Interviewer: The target is a bacterial YdhG-like domain-containing protein: MEERKQIFYQIKSLMKKYEPSLVARSDFDSRYELWSEKEIEIDGRKRKEFYFAGLIIQSNYVGFYFMPIYTDASLKDIFESELLSTLKGKSCFHIKKLDKKLLTQIKKSLEIGFKLYKKRGWV

The starting binder is a nanobody: QLQLVESGGGLVQAGGSLRLSCTASGSSDNAGWFRQGPGKEREFVAYIIGDDGITYYADSVKGRFTISRDNAKNTLYLQMNSLKSEDTAVYYCAAGVTRGGILYWVWGKGTRVTVSS

Computed backbone of the complex, before any changes:
Amino acid sequence: MEERKQIFYQIKSLMKKYEPSLVARSDFDSRYELWSEKEIEIDGRKRKEFYFAGLIIQSNYVGFYFMPIYTDASLKDIFESELLSTLKGKSCFHIKKLDKKLLTQIKKSLEIGFKLYKKRGWV
Amino acid sequence: QLQLVESGGGLVQAGGSLRLSCTASGSSDNAGWFRQGPGKEREFVAYIIGDDGITYYADSVKGRFTISRDNAKNTLYLQMNSLKSEDTAVYYCAAGVTRGGILYWVWGKGTRVTVSS
């Protein structure tokens, strides 16, 4: 639990700089989630909100939920293998251990994802 | 479908420089350069996104290669300086296109770079 709290707050500190452009709709001790509240259209469907990224402390890992890895499939060719090896399903990285290299990769992923959202008009 | 045409490849001596270009038939949200050396899998080289040109590089090329883009001409560049024999590869440009709300790569045909010692 203490290691997972450290992981959570290290990644949250990277994510905080995207406020208030993105809105923290969950901000609890074990959960932090950022959404765009810009009205947008994706694939012909209007949305008043759109998920960007989030952190949830789970029983044996920190879930780093990162929508850009799903909405931009090309990112799997850009992101480094340490980060990609933690990816489960479409958009959740299971972070069990966080060193400086992985933290740097997460920082880069957030920068790329946010810029993609801006370029696509989603924030 | 988006078409990508690379140019500028050739033979160059180690320590030299070369500039690759990639002309696209339309605009894209992100773009990158990849390369495939003899007997190797294709690997990431450089990535650019956004109007301000935020860039990312593979560690093996940081400080030597520069990616840039001219959006008015739909052209992507790779300036390669201080070339090494290990940089010998076919270089591919890639551009992101959206289908069904998902962004994926379209690839060029490649341009060969040979670095001689």
């Amino acid at each position: 639990m203490e290691e997972r709290k450290q992981i959570f707050y290290q990644i949250k500190s990277l994510m905080k700089k995207y406020e208030p452009s993105l809105v923290a709709r969950s901000d609890f001790d074990s959960r932090y989630e950022l959404w765009s509240e810009k009205e947008i259209e994706i694939d012909g469907r209007k949305r008043k909100e759109f998920y960007f990224a989030g952190l949830i402390i789970q029983s044996n890992y920190v879930g780093f939920y990162f929508m850009p890895i799903y909405t931009d499939a090309s990112l799997k060719d850009i992101f480094e293998s340490e980060l990609l090896s933690t990816l489960k399903g479409k958009s959740c990285f299971h972070i069990k251990k966080l060193d400086k290299k992985l933290l740097t990769q997460i920082k880069k992923s957030l920068e790329i994802g946010f810029k993609l959202y801006k370029k696509r008009g989603w924030v | 479908q988006l078409q990508l045409v690379e140019s500028g490849g050739g033979l160059v001596q180690a320590g030299g420089s070369l500039r690759l270009s990639c002309t696209a038939s339309g605009s894209s949200d992100n773009a990158g350069w990849f390369r495939q050396g003899p007997g190797k899998e294709r690997e990431f080289v450089a990535y650019i996104i956004g109007d301000d040109g935020i860039t990312y590089y593979a560690d093996s090329v940081k400080g030597r290669f520069t990616i840039s883009r001219d959006n008015a001409k739909n052209t992507l560049y790779l300036q390669m300086n201080s070339l090494k024999s290990e940089d010998t590869a076919v270089y591919y440009c890639a551009a992101g296109v959206t289908r069904g709300g998902i962004l994926y790569w379209v690839w060029g045909k490649g341009t060969r770079v040979t670095v001689s010692s």

Where do they meet?

Designer: Mainly on the target's helices, around Tyr70 to Ile78 and Lys108 to Arg120. The nanobody's second binding loop, CDR2, faces target Lys115 and Lys119, while its third, CDR3, runs along target Tyr70 to Ile78. Numbering is sequential along each chain, with no antibody scheme. All structures and outcomes come from computed predictions, not measurements. Each trial is compared with the template, the best design so far.

Interviewer: In the model, does the binder change Ile49Phe tighten or loosen the complex?

Designer: It loosens the modelled complex greatly. Ile49, in CDR2, rests against target Lys115 and Leu116, whereas the variant has no reliable placement. The aromatic ring may fit that helix surface poorly.

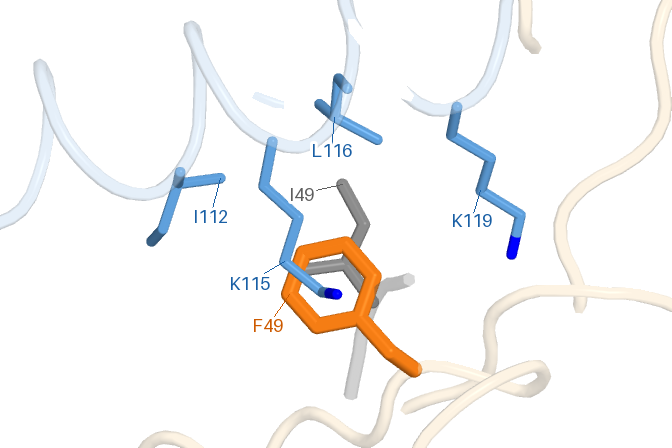
Binder Ile49Phe, with the old side chain gray, the new one orange, and target Ile112, Lys115, Leu116 and Lys119 blue. These views use one predicted model apiece and draw its polar contacts as dashes; only those that persist from model to model count as bonds in the text.

Interviewer: Does Leu103Phe retain, exceed or fall short of the template's predicted binding?

Designer: It falls far short. Leu103, in CDR3, touches target Asp72 and forms backbone-to-backbone hydrogen bonds with target Thr71, Ala73 and Ser74. The variant's position is uncertain, but a bulkier side chain could disturb that close pairing.

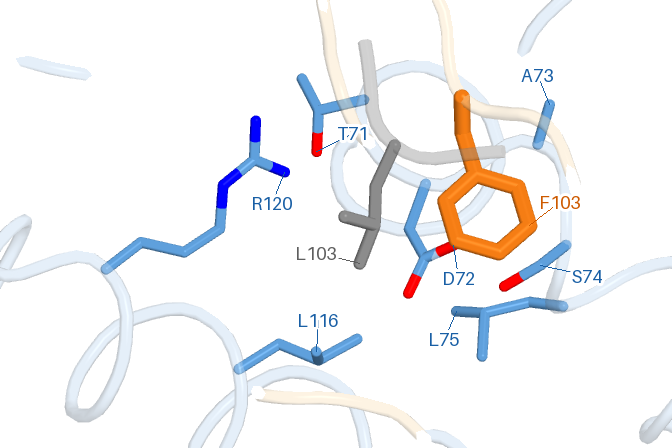
Leu103Phe laid onto the template's pose, near target Thr71 to Leu75, Leu116 and Arg120.

Interviewer: A colleague thinks Gly101Pro with Trp105Ser binds more poorly. Is that the prediction?

Designer: Yes, by a wide margin. In the template's CDR3, the Gly101 backbone hydrogen-bonds to target Arg120, and Trp105 lies against target Ser74, Asp77 and Ile78. No dependable arrangement emerges for the variant, and this trial cannot separate the changes.

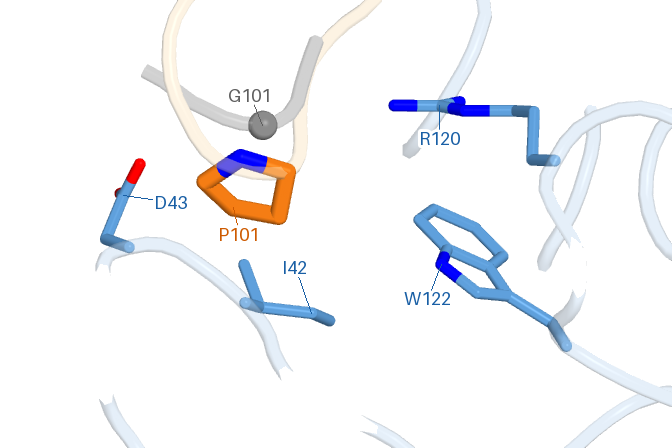
Gly101Pro with target Ile42, Asp43, Arg120 and Trp122.

Interviewer: True or false: Trp105Ser alone would cost binding.

Designer: True, the predicted loss is large. Besides its packing, tryptophan hydrogen-bonds to target Asp77 and the Ser74 backbone. Serine is probably too short to replace that, and the model cannot settle on a complex even with binder Gly101 intact.

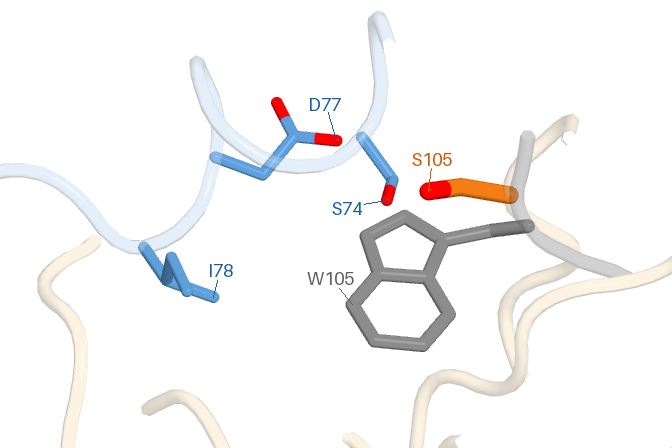
Trp105Ser with target Ser74, Asp77 and Ile78.

Interviewer: Does Leu103Lys tighten or loosen the complex?

Designer: It loosens the predicted complex sharply. Lysine might seem a natural partner for target Asp72, which leucine touches, yet no trustworthy pose results. Perhaps a long, charged chain supports the backbone pairing less well than compact leucine.

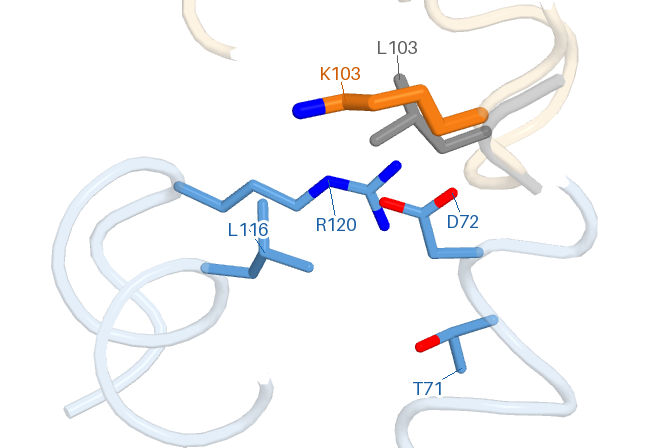
Leu103Lys with target Thr71, Asp72, Leu116 and Arg120.

Interviewer: Does Leu103Tyr match, exceed or fall short of the template?

Designer: Its predicted binding falls far short, and its placement is unresolved. With phenylalanine, lysine and tyrosine all faring badly, I infer that leucine's size and nonpolar character matter, even though its hydrogen bonds use only the backbone.

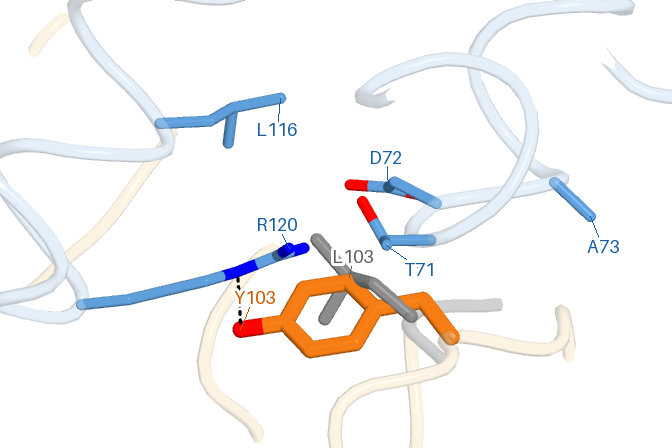
Leu103Tyr with target Thr71, Asp72, Ala73, Leu116 and Arg120.

Interviewer: Would you agree with my colleague that Trp105Thr binds more poorly?

Designer: Yes, much more poorly in the prediction, with no clear docking. Threonine offers a hydroxyl and a methyl group, but like serine it presumably cannot replace a broad ring lying across target Ser74, Asp77 and Ile78.

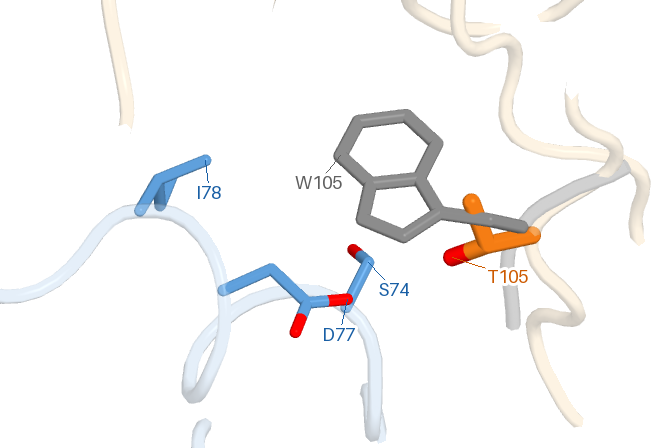
Trp105Thr with target Ser74, Asp77 and Ile78.

Interviewer: True or false: Gly50Glu with Gly100Met would cost binding.

Designer: True, predicted binding drops steeply. Gly50, in CDR2, has no consistent target contact, and Gly100, in CDR3, only grazes target Asp43. The variant cannot be placed reliably, so the contacts explain neither the loss nor which change causes it.

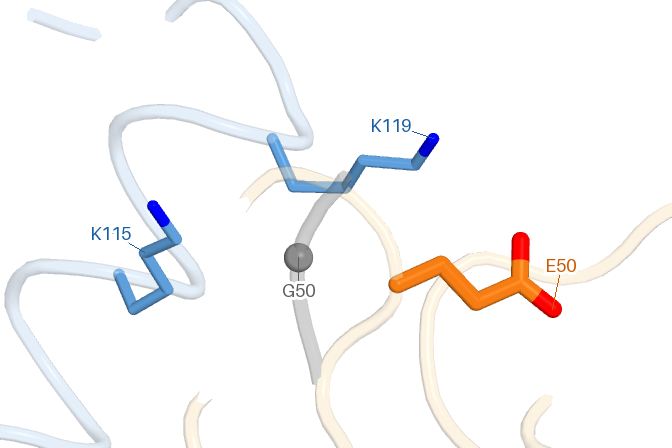
Gly50Glu laid onto the template's pose, near target Lys115 and Lys119.

Interviewer: Does Gly50Thr tighten or loosen the complex?

Designer: It tightens the modelled complex, and this variant becomes the template. Where glycine has no steady partner, threonine hydrogen-bonds to target Lys119, plausibly anchoring CDR2 against that helix. Binder Ile49 gains packing against target Ile112 and Lys119, and binder Ile54 against target Glu111. In exchange, binder Trp105 loses its hydrogen bond to the target's Ser74 backbone and its contact with Ile78.

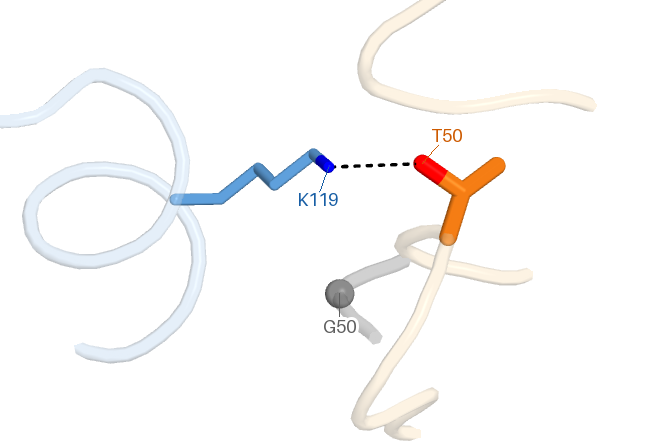
Gly50Thr beside target Lys119, with the earlier binder laid onto the new pose.

Interviewer: Does Ile102Gly retain, exceed or fall short of this template's binding?

Designer: It is predicted to fall far short. Ile102, in CDR3, only brushes target Tyr70, Thr71, Ala73 and Arg120 here, so contacts hardly explain why the variant finds no settled position. Glycine may leave the loop too flexible.

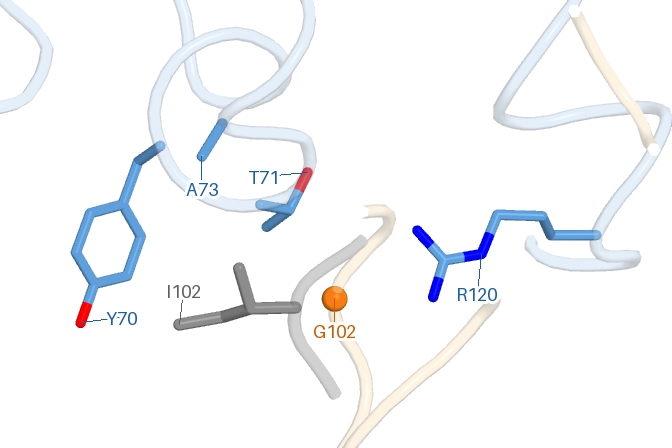
Ile102Gly with target Tyr70, Thr71, Ala73 and Arg120.

Interviewer: My colleague expects poorer binding from Thr50Glu with Thr98Glu. Does the model agree?

Designer: Yes, predicted binding is weaker. Glu50 replaces the hydrogen bond to target Lys119 with packing and a salt bridge. In CDR3, Glu98 turns a faint contact with target Arg120 into a salt bridge, and binder Asp52 gains one with target Lys115. However, binder Ile54 loses its packing against target Glu111 and Ile112, as does binder Tyr56 against target Ile78. Charge pairing apparently fails to repay that loss, though neither change is isolated.

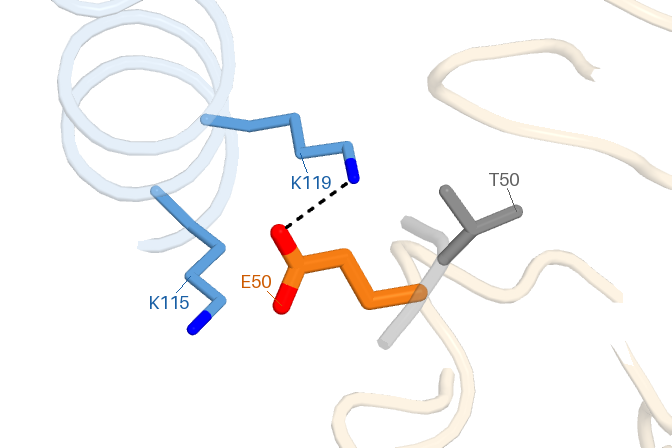
Thr50Glu with target Lys115 and Lys119.

Interviewer: True or false: Trp105Ser would cost binding now that Thr50 is present.

Designer: True, the computed loss is again large, with no reliable pose. In this template Trp105 still rests on target Ser74 and hydrogen-bonds to Asp77, and even that reduced role seems beyond serine.

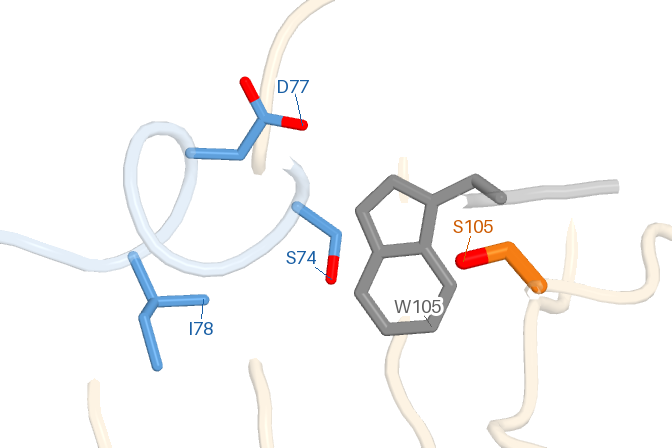
Trp105Ser with target Ser74, Asp77 and Ile78.

Interviewer: Does Ile49His with Gly101Ser tighten or loosen the complex?

Designer: The pair loosens the modelled complex greatly, leaving its geometry uncertain. Ile49 now lies against target Ile112, Lys115, Leu116 and Lys119, whose carbon chains may suit polar histidine poorly. Serine could also disturb the Gly101 backbone bond to target Arg120, so either change may contribute.

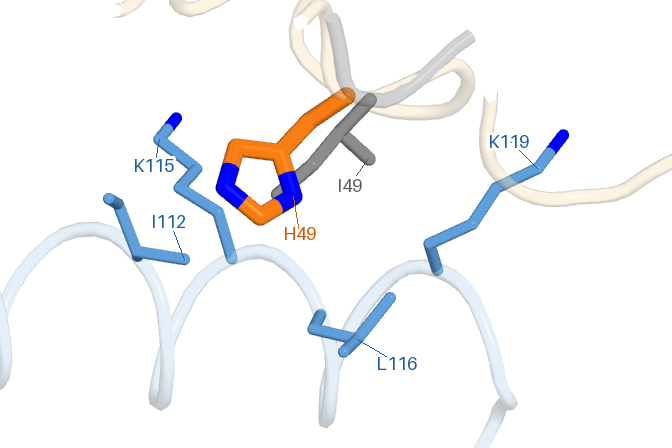
Ile49His laid onto the template's pose, near target Ile112, Lys115, Leu116 and Lys119.

Interviewer: How does Ile49Pro compare with the template?

Designer: It falls far short in predicted binding, and no convincing complex appears. Proline restricts the backbone and lacks isoleucine's reach, so it probably cannot cover the target patch around Ile112 and Leu116.

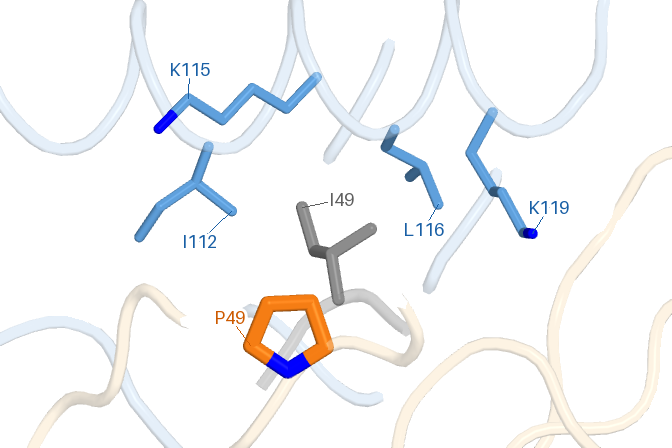
Ile49Pro with target Ile112, Lys115, Leu116 and Lys119.

Interviewer: Is my colleague correct that Gly100Thr with Trp105Ser binds more poorly?

Designer: Yes, far more poorly in the model, with no dependable placement. Gly100 only skims target Asp43, while Trp105 engages target Ser74 and Asp77. Trp105Ser alone is enough for a large predicted loss, so this says little about threonine.

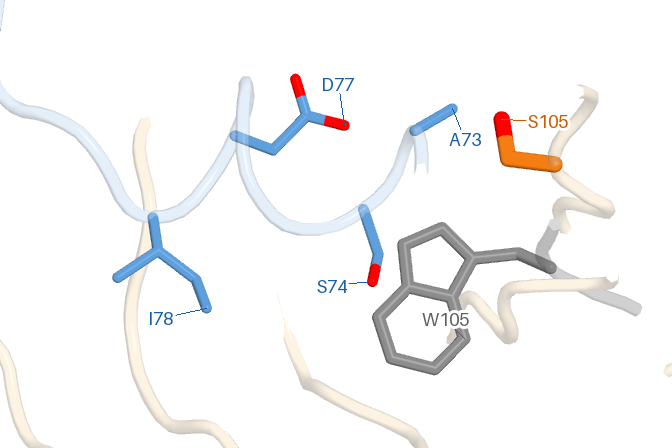
Trp105Ser with target Ala73, Ser74, Asp77 and Ile78.

Interviewer: True or false: Gly100Arg with Gly101Phe would cost binding.

Designer: False, it gains predicted binding, and both changes join Thr50 in the template. Arg100 packs against target Asp43, which glycine scarcely reaches. Phe101 keeps the backbone hydrogen bond to target Arg120 and adds packing against target Ile42, Asp43, Tyr70 and Thr71. Binder Trp105 regains its bond to the target's Ser74 backbone, while binder Tyr56 loses contact with target Ile78. The larger side chains seem to cover surface that glycines leave unused, but the credit belongs to the pair.

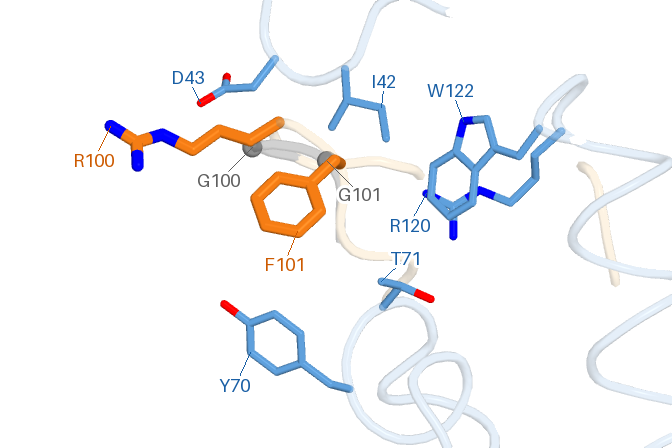
Gly100Arg and Gly101Phe with target Ile42, Asp43, Tyr70, Thr71, Arg120 and Trp122.

Interviewer: Does Gly96Tyr with Ile102Gly tighten or loosen the complex?

Designer: It loosens the predicted complex severely, and the pose becomes unreliable. Gly96, early in CDR3, has no regular target partner, while Ile102 now sits against target Tyr70 and Thr71. Ile102Gly is damaging alone on the previous template, so it may suffice here, and tyrosine's effect is unknown.

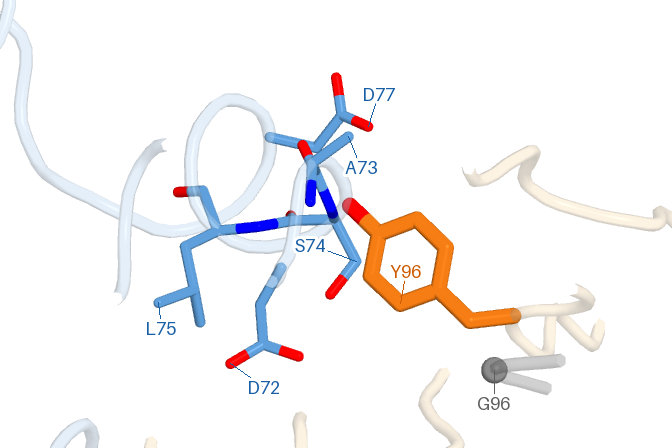
Gly96Tyr laid onto the template's pose, near target Asp72 to Leu75 and Asp77.

Interviewer: On this template, does Ile49Phe retain, exceed or fall short of the predicted binding?

Designer: It falls far short. Phenylalanine still touches target Ile112, Lys115 and Leu116, but no longer Lys119. Binder Tyr47 and Ile54 both lose contact with target Ile112, and Ile54 also with target Glu111. That suggests the ring keeps its own place at its neighbours' expense.

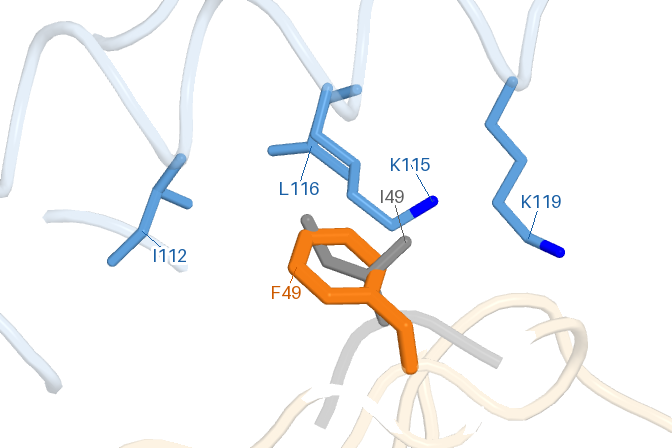
Ile49Phe with target Ile112, Lys115, Leu116 and Lys119.

Interviewer: Which design is best overall?

Designer: The one carrying Gly50Thr, Gly100Arg and Gly101Phe. It is predicted to bind better than the start, with moderate confidence in its interface.

Its sequence is: QLQLVESGGGLVQAGGSLRLSCTASGSSDNAGWFRQGPGKEREFVAYIITDDGITYYADSVKGRFTISRDNAKNTLYLQMNSLKSEDTAVYYCAAGVTRRFILYWVWGKGTRVTVSS

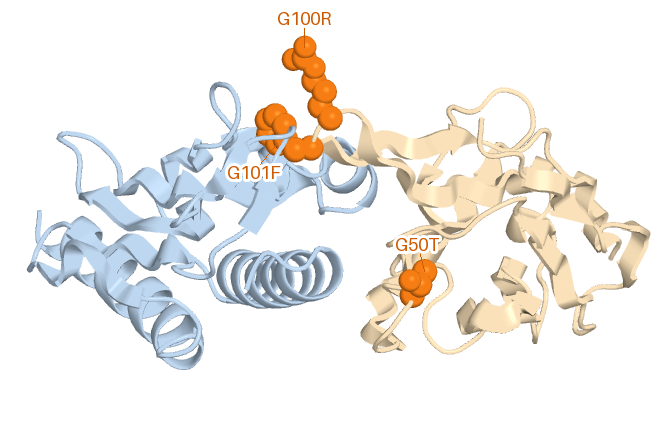
The final complex, with the target pale blue, the binder pale orange, and side chains that differ from the start as orange spheres.

Interviewer: What does this target want from a binder?

Designer: Against the target helix bearing Ile112, Leu116 and Lys119, the predictions favor a branched, nonpolar isoleucine at binder position 49, with room for Tyr47 and Ile54 to pack alongside. At binder position 50 they favor threonine, a small, neutral hydrogen-bond partner for target Lys119.

In CDR3, they favor keeping Ile102 against target Tyr70 and Thr71, Leu103 where the backbones pair, and Trp105 for packing and hydrogen bonding at target Ser74 and Asp77. Binder Arg100 and aromatic Phe101 together extend the interface toward target Ile42 and Asp43.

They disfavor phenylalanine or proline at binder position 49, glycine at 102, aromatic rings or lysine at 103, and small polar side chains at 105. They also disfavor glutamates at 50 and 98 together, where new salt bridges come with a loss of neighbouring packing.